A tyrosine on a helix of the target, a DUF7344 domain-containing protein from Haladaptatus, lay where two loops of a nanobody met, with a leucine from CDR1 and another from CDR2 resting against it.

Target sequence: MDCEPTNTSQRADSSPSPNLSLDTIFDTLSHSYRRLILSYLSQTENDLATIDDLVTVISKHESETETRMQCTQDDTVRVALQHNHLPKLDDAGVIEFDTRSETIRYWSHPKMEKYLSIIET

Starting nanobody: QVQLQESGGGLVQAGGSLRLSCTTSGFTSRILSLSWFRQAPGEEREFVGRINTVLGPIRYADSVKGRFTISRDNAKNTFYLQMNSLKTEDTAVYYCAAQLFGTIAYYWGQGTQVTVSS

Co-folded model of the target and the binder:
């Protein structure tokens, strides 16, 4: 079953939000890149970013943590985003990733943000 | 932990100017954004402006655009709010807040009072 909820009873109605399971929330938040992506997207003006924006955010964070792992070049981060992390976030319904334009739209979910706000990094 | 301390609040006449400071300490390299919020008595806390440490322009609430300016001095770990052309409706407690990479939780300062008299 795709991400379209069975409760497509319409967004303007009584129960517009999808019911994210705790398993989906914890799986989404189990990787640092996905937490970085969501924390950044939550601050964007129009809930929009490009994959280049996300590569820049992740690469800057990694350079500032003194990992000394030079194998996390921009190309490596981009591949991980394109083939793993963005599809996983898209499947969870927290973003829409348009692979042709390489743009990301953020869809905030109160439950996901609640758990993201509790995490101390 | 990240700790934030505001200063520079006070009493000022309408039309005047005031500069607030927020000094950050702790894990400042982990800060994703720094924001100013304000809260007038009996009202909800209101966003004023934000600077992101990575990308994007400095953002301001519509009510303060053109009058307020945010800046940073990374050497002093200090984040500023320059407030010009102050109005009585700018009277509030002003809070500095930080968000860290990987979370959306805010770390808050104690607040500094700004009072604009007519």
């Amino acid at each position: 079953m795709d991400c379209e909820p069975t409760n497509t009873s319409q967004r303007a109605d009584s129960s517009p939000s999808p019911n994210l399971s705790l398993d989906t929330i914890f799986d989404t938040l189990s990787h640092s890149y996905r937490r970085l992506i969501l924390s950044y997207l939550s601050q964007t003006e129009n809930d929009l970013a490009t994959i280049d924006d996300l590569v820049t955010v992740i690469s800057k964070h990694e350079s500032e943590t003194e990992t000394r792992m030079q194998c996390t070049q921009d190309d490596t981060v981009r591949v991980a985003l394109q083939h793993n992390h963005l599809p996983k976030l898209d499947d969870a319904g927290v973003i829409e990733f348009d692979t042709r334009s390489e743009t990301i739209r953020y869809w905030s979910h109160p439950k996901m943000e609640k758990y993201l706000s509790i995490i101390e990094t | 932990q990240v700790q934030l301390q505001e200063s520079g609040g006070g009493l000022v006449q309408a039309g005047g100017s005031l500069r607030l400071s927020c000094t950050t300490s702790g894990f400042t390299s982990r800060i994703l954004s720094l924001s100013w919020f304000r809260q007038a008595p009996g009202e909800e806390r209101e966003f004023v402006g934000r600077i992101n440490t990575v990308l994007g322009p400095i953002r301001y609430a519509d009510s303060v655009k053109g009058r307020f300016t945010i800046s940073r001095d990374n050497a002093k770990n200090t984040f500023y709010l320059q407030m010009n052309s102050l109005k009585t409706e700018d009277t509030a407690v002003y809070y500095c807040a930080a968000q860290l990479f990987g979370t959306i939780a805010y770390y808050w300062g104690q607040g500094t009072q700004v009072t604009v008299s007519s």

All structures were modeled, and every effect on binding was an estimate that no experiment had checked. Residues are numbered sequentially along each chain, without an antibody scheme. Each mutant was built on the template, the best design up to that point.

## Mutant 1

Leu55Phe, Arg59His and Leu100Asn together were computed to be favorable. In CDR2, Phe55 kept the leucine's contacts with target Tyr40, Asp53 and Thr56 and also reached Val57. His59 stayed against target Glu45 but lacked the arginine's hydrogen bond to the Gln43 backbone. In CDR3, Asn100 hydrogen-bonded to the backbone of target Thr121, which the leucine had only grazed. Either the broader ring or the polar amide may have helped, and all three substitutions entered the template.

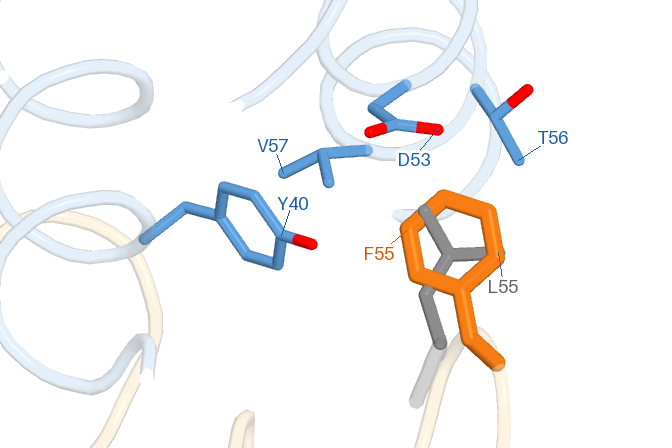
Leu55Phe, with the old side chain in gray, the new one in orange, and target Tyr40, Asp53, Thr56 and Val57 in blue. Only one of the repeated predictions is pictured each time, with dashes for its possible hydrogen bonds; some don't hold up in repeat predictions, and the text doesn't count them.

## Mutant 2

Ile58Thr was predicted to bind far worse. Ile58 in CDR2 had no lasting contact with the target, yet the mutant could not be placed reliably. The contacts did not explain this loss.

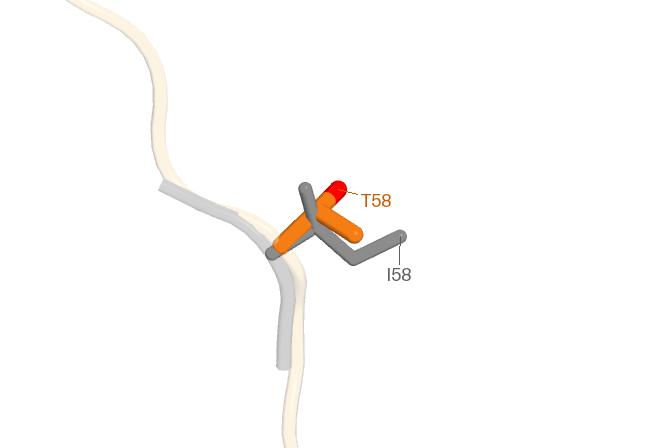
Ile58Thr overlaid on the template's pose, with no target residue near enough to draw.

## Mutant 3

Phe101Tyr was computed to be strongly unfavorable. The CDR3 phenylalanine had nestled against target Leu36, Val57 and His61 while its backbone bonded to Thr121. With tyrosine, the binding arrangement became uncertain. A hydroxyl is costly to bury without a partner, so it may have suited this largely nonpolar patch poorly.

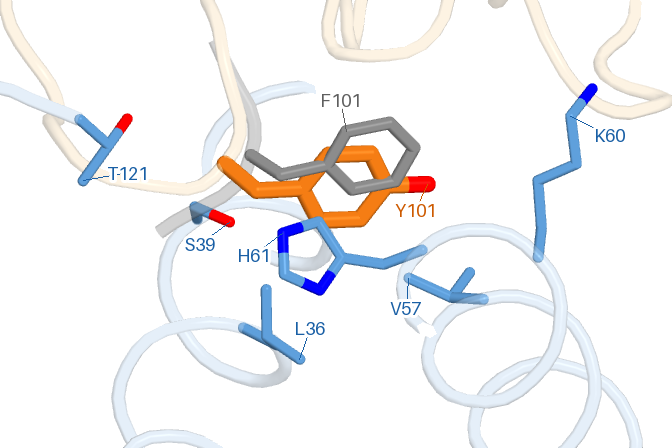
Phe101Tyr overlaid on the template's pose, near target Leu36, Val57, His61 and Thr121.

## Mutant 4

With Thr53Val and Tyr106Leu, the nanobody was predicted to bind better, and both were carried forward. The backbone of Thr53 in CDR2 had hydrogen-bonded to target Lys60, which Val53 merely brushed. Neither residue at CDR3 position 106 engaged the target steadily, so the contacts left the gain unexplained.

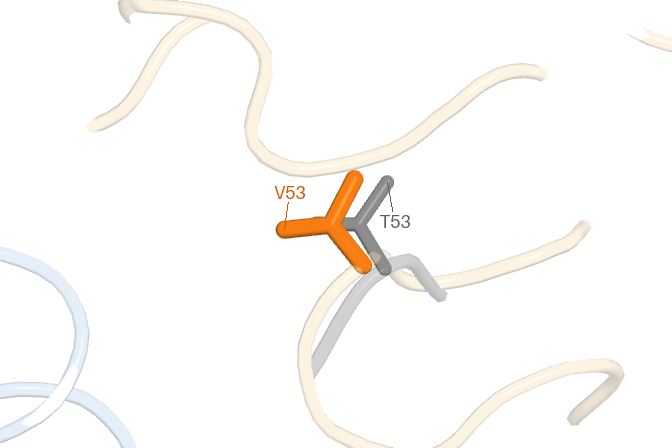
Thr53Val, with no target residue within drawing range.

## Mutant 5

Combining Ser33Gly, Asn52Asp and Phe101Thr made predicted binding far worse. The nanobody adopted a different pose, in which Gly33 skimmed target Asn46 and Leu48 instead of Gln43. Asp52 traded a hydrogen bond to target Gln43 for contact with Leu48 and a salt bridge to Arg105. Thr101 bonded to target Thr50 and Asp53, away from the phenylalanine's patch. The new polar contacts apparently could not replace the old interface.

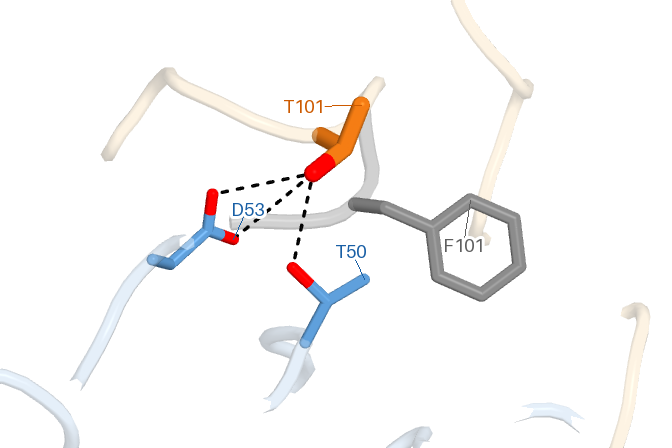
Phe101Thr beside target Thr50 and Asp53, with the template overlaid on the new pose.

## Mutant 6

Arg30Tyr was computed to be highly unfavorable. Arg30 in CDR1 had only lightly touched target Thr121 in this template, but its replacement left no dependable complex. Arginine's charge or flexibility may have mattered, although so faint a contact offered little evidence.

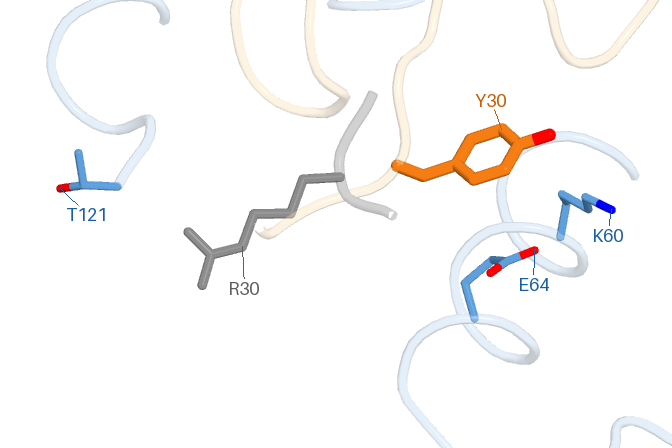
Arg30Tyr with target Lys60, Glu64 and Thr121.

## Mutant 7

The pair Leu32Glu and Gln99Thr was predicted to bind much worse, and its placement was uncertain. Leu32 in CDR1 had rested on target Ser39 and Tyr40, while Gln99 in CDR3 had hydrogen-bonded to Ser42 and the Ser39 backbone. Glutamate may have buried a charge, and threonine may have been too short to make those bonds.

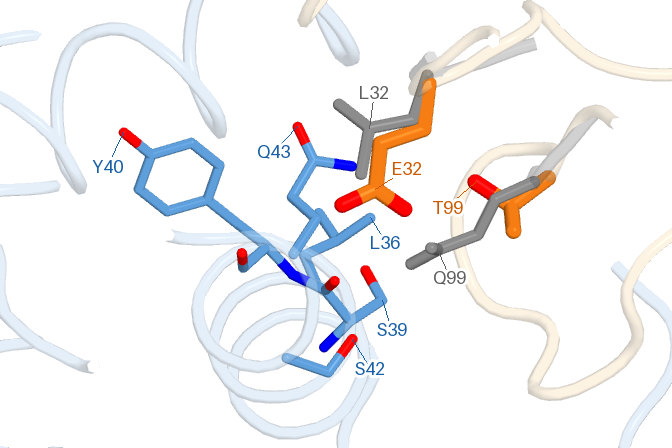
Leu32Glu and Gln99Thr overlaid on the template's pose, near target Ser39, Tyr40 and Ser42.

## Mutant 8

Phe101Tyr with Thr103Ser was computed to be very unfavorable. This time Tyr101 kept the phenylalanine's contacts, so the ring could fit. Ser103 preserved the hydrogen bonds to the backbone of target Leu116 and Ile119 but, lacking threonine's methyl group, no longer leaned on Thr121. Binder Asn52 also lost its bond to target Gln43. Because tyrosine alone had already fared badly, the cost of serine remained unknown.

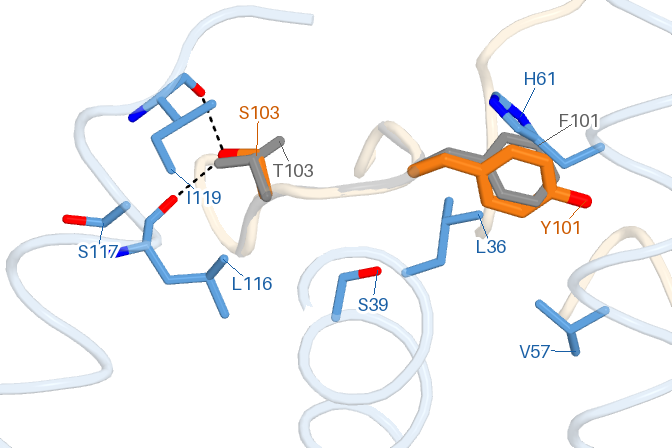
Phe101Tyr and Thr103Ser with target Leu36, Val57, His61, Leu116 and Ile119.

## Mutant 9

Val53Tyr, Ile58Phe and Gly102Ile together were predicted to bind far worse, with no convincing placement. Val53 had scarcely reached target Lys60, and Ile58 had no steady partner. Gly102 in CDR3 had bonded to target Ser39 through its backbone, a close approach that a branched side chain might disturb, though any of the three enlargements could have been responsible.

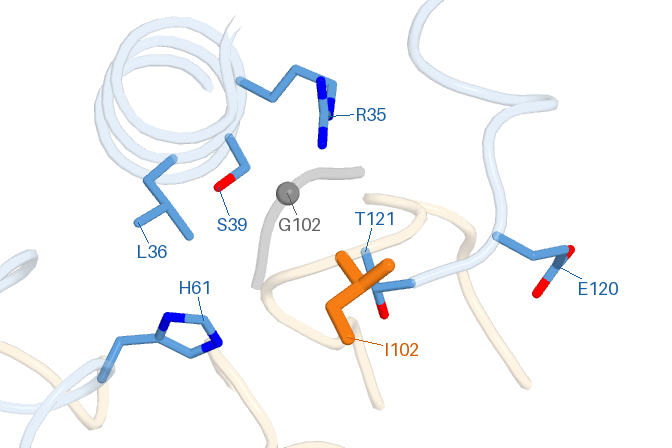
Gly102Ile overlaid on the template's pose, near target Arg35, Leu36, Ser39 and His61.

## Mutant 10

Ala105His was computed to be favorable and joined the template. The CDR3 alanine had touched only target Ser117. Histidine kept that contact, hydrogen-bonded to the Ser117 backbone and extended to Glu120. Its polar ring probably made use of surface that a methyl group could not reach.

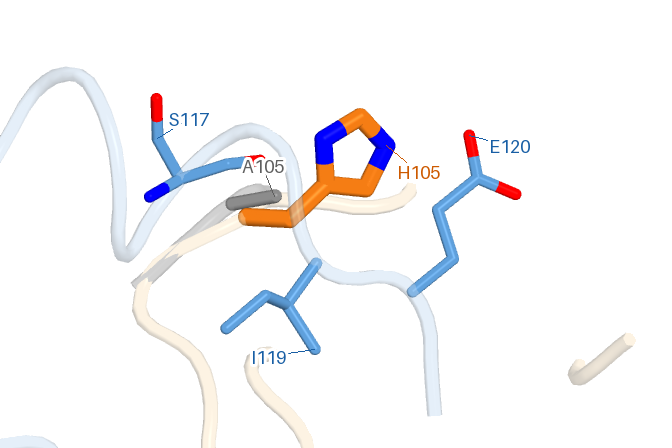
Ala105His with target Ser117, Ile119 and Glu120.

## Mutant 11

With His59Arg, Asn100Ser and Gly102Tyr, predicted binding was much worse. Arg59 stayed against target Glu45 but lost histidine's hydrogen bond to it, while Ser100 turned a glancing contact with target Thr121 into a hydrogen bond. Tyr102 kept the backbone bond to target Ser39, spread over Ser32, Arg35, Leu36 and His61, and bonded to His61.

Elsewhere, binder Arg30 moved from target Thr121 to Glu64, and binder Thr28 picked up Thr121. Binder Phe55 lost target Tyr40, and binder Phe101 lost Val57. The added contacts may have come at the expense of more valuable aromatic packing.

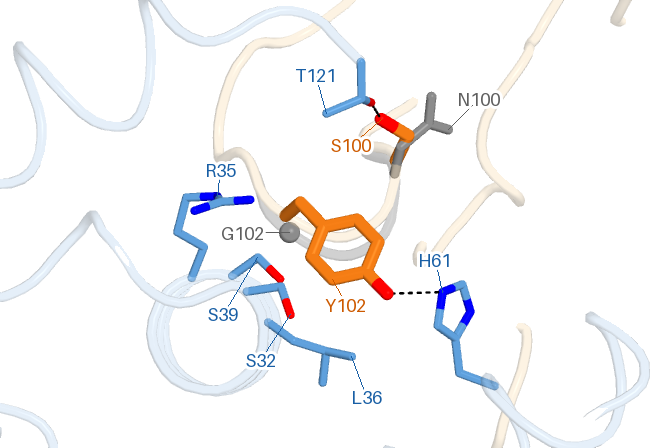
Gly102Tyr and Asn100Ser with target Ser32, Arg35, Leu36, Ser39, His61 and Thr121.

## Mutant 12

Leu32Gln, Phe101Asn and Thr103Leu were jointly computed to be strongly unfavorable, and no reliable complex emerged. Polar amides replaced the nonpolar groups that had covered target Tyr40, Leu36 and Val57. Leucine, in turn, had no hydroxyl to offer the target backbone at Leu116 and Ile119. Each reversal of polarity could have contributed.

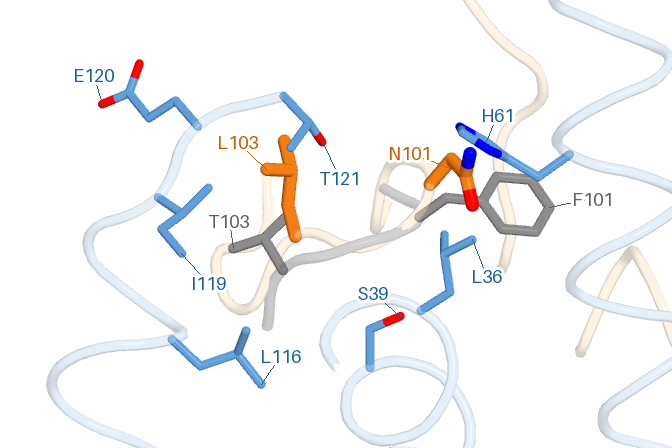
Phe101Asn and Thr103Leu overlaid on the template's pose, near target Leu36, His61, Leu116 and Ile119.

## Mutant 13

Ser33His was predicted to bind far worse. The CDR1 serine had only grazed target Gln43, yet histidine left the nanobody's position in doubt. That slight contact did not account for so large an effect.

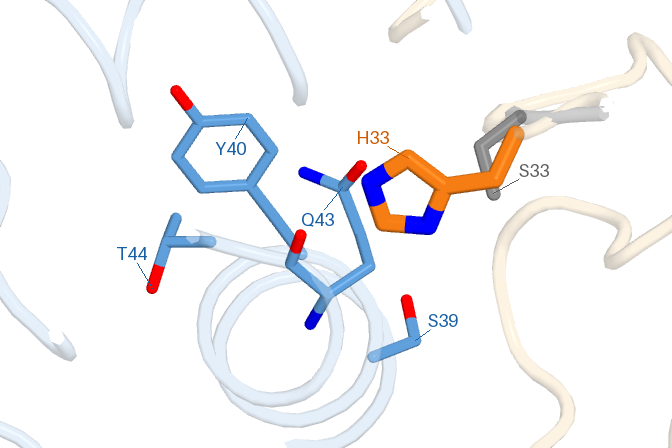
Ser33His overlaid on the template's pose, near target Ser39, Tyr40, Gln43 and Thr44.

## Mutant 14

Phe55Leu and His105Ala, both returns to starting residues, were computed to be unfavorable. Leu55 touched the same target residues as phenylalanine, including Val57. Ala105 gave up the bond to the target's Ser117 backbone and the contact with Glu120. Since histidine had helped on its own, its removal probably explained at least part of the decline.

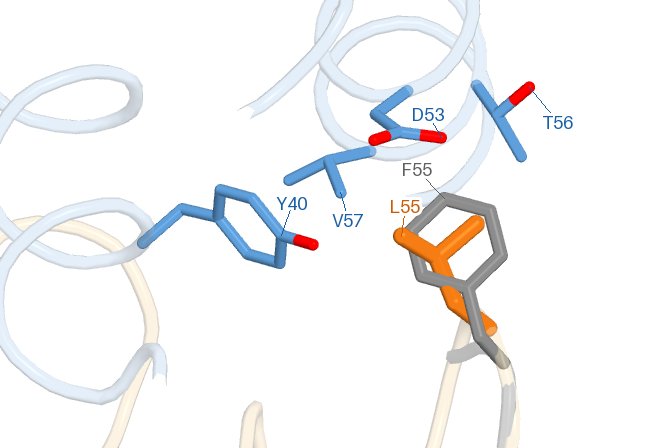
Phe55Leu with target Tyr40, Asp53, Thr56 and Val57.

## Mutant 15

Gln99Glu made predicted binding far worse and left no trustworthy pose. Glutamine had bonded to target Ser42 and the Ser39 backbone. Glutamate has nearly the same shape, but it is charged and cannot donate a hydrogen bond to a backbone carbonyl, which suggested that the neutral amide mattered.

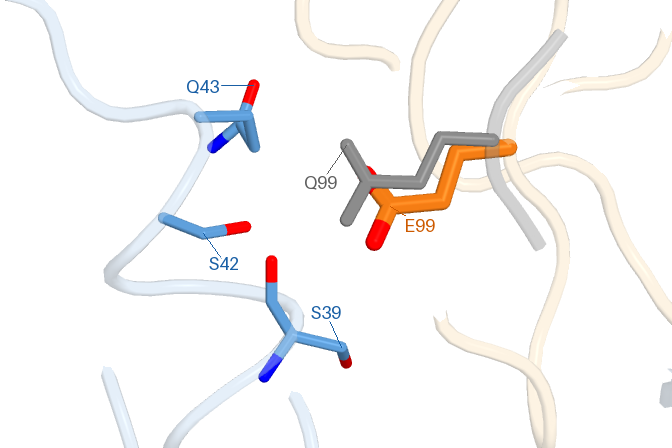
Gln99Glu overlaid on the template's pose, near target Ser39, Ser42 and Gln43.

## Mutant 16

The combination of Arg30Ser, His59Arg and Gly102Leu was computed to be highly unfavorable. The replaced residues had hydrogen-bonded to target Thr121, Glu45 and Ser39, respectively. The mutant could not be positioned with confidence, and no single substitution could be blamed.

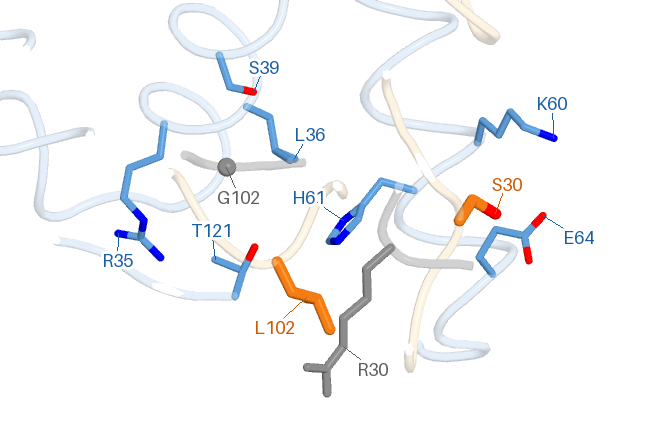
Gly102Leu and Arg30Ser overlaid on the template's pose, near target Leu36, Ser39, Glu64 and Thr121.

## Mutant 17

Ser33Gly was predicted to bind much worse, without a well-defined complex. Both enlarging and removing this side chain had now been costly, despite its marginal contact with target Gln43. Serine may therefore have supported the nanobody's own loop structure.

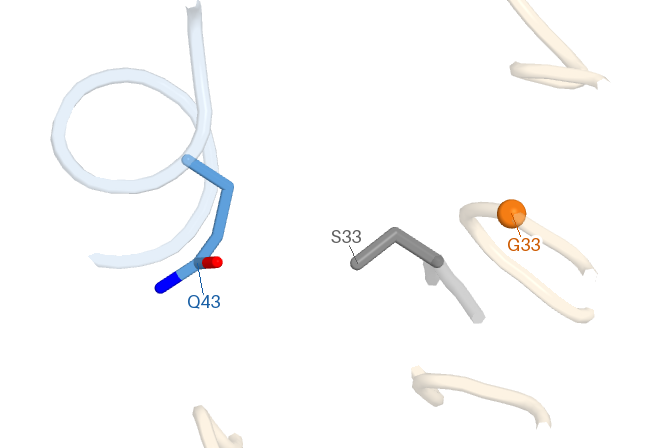
Ser33Gly beside target Gln43.

## Mutant 18

Phe55Tyr, Gln99Asp and Gly102Phe together were computed to be very unfavorable, and the pose was unresolved. They added a hydroxyl to the ring that had covered target Tyr40 and Val57, removed the amide that had bonded to Ser39 and Ser42, and placed bulk beside Ser39. Any of these might have hurt.

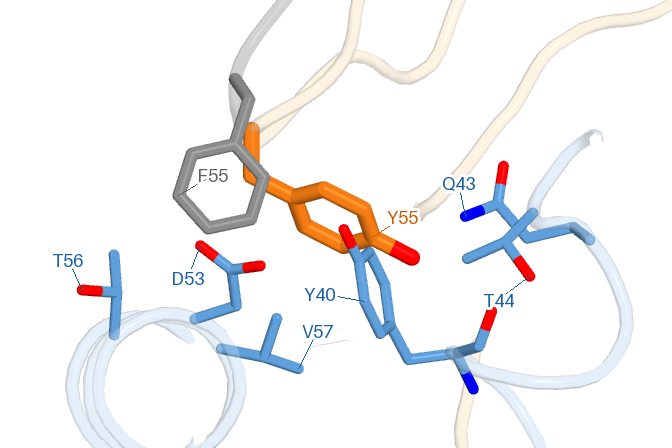
Phe55Tyr overlaid on the template's pose, near target Tyr40, Asp53, Thr56 and Val57.

## The design and its interface

The best design was mutant 10, which carried Thr53Val, Leu55Phe, Arg59His, Leu100Asn, Ala105His and Tyr106Leu. It was predicted to bind far better than the starting nanobody, with a confidently modeled interface.

Final sequence: QVQLQESGGGLVQAGGSLRLSCTTSGFTSRILSLSWFRQAPGEEREFVGRINVVFGPIHYADSVKGRFTISRDNAKNTFYLQMNSLKTEDTAVYYCAAQNFGTIHLYWGQGTQVTVSS

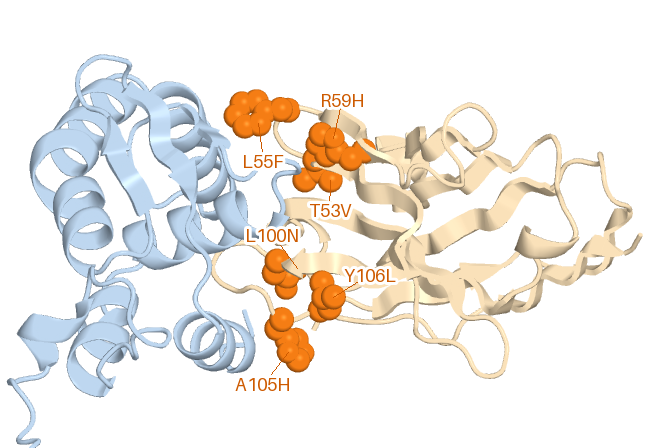
The whole final complex, with the target in pale blue, the nanobody in pale orange, and side chains that differ from the start as orange spheres.

The predictions favored a nonpolar core, with binder Phe101 against target Leu36, Val57 and His61, and binder Leu32 and Phe55 against Tyr40, although phenylalanine's advantage over leucine at position 55 was never isolated. Around that core they favored hydrogen-bonding side chains, often directed at the target's backbone. Binder Gln99 paired with target Ser39 and Ser42, Thr103 with Leu116 and Ile119, His105 with Ser117, His59 with Glu45, and Arg30 with Thr121. Binder Ile104, never varied, added packing against target Glu113, Leu116 and Ser117.

On the binder, the predictions argued against tyrosine at positions 30 and 101 and a negative charge at 99. They supported keeping Ser33 and Ile58, although neither made much contact. Glycine also looked safest at 102, though larger residues were tried only alongside other substitutions. Overall, they favored adding polar contacts at the edge of the site while leaving the central packing undisturbed.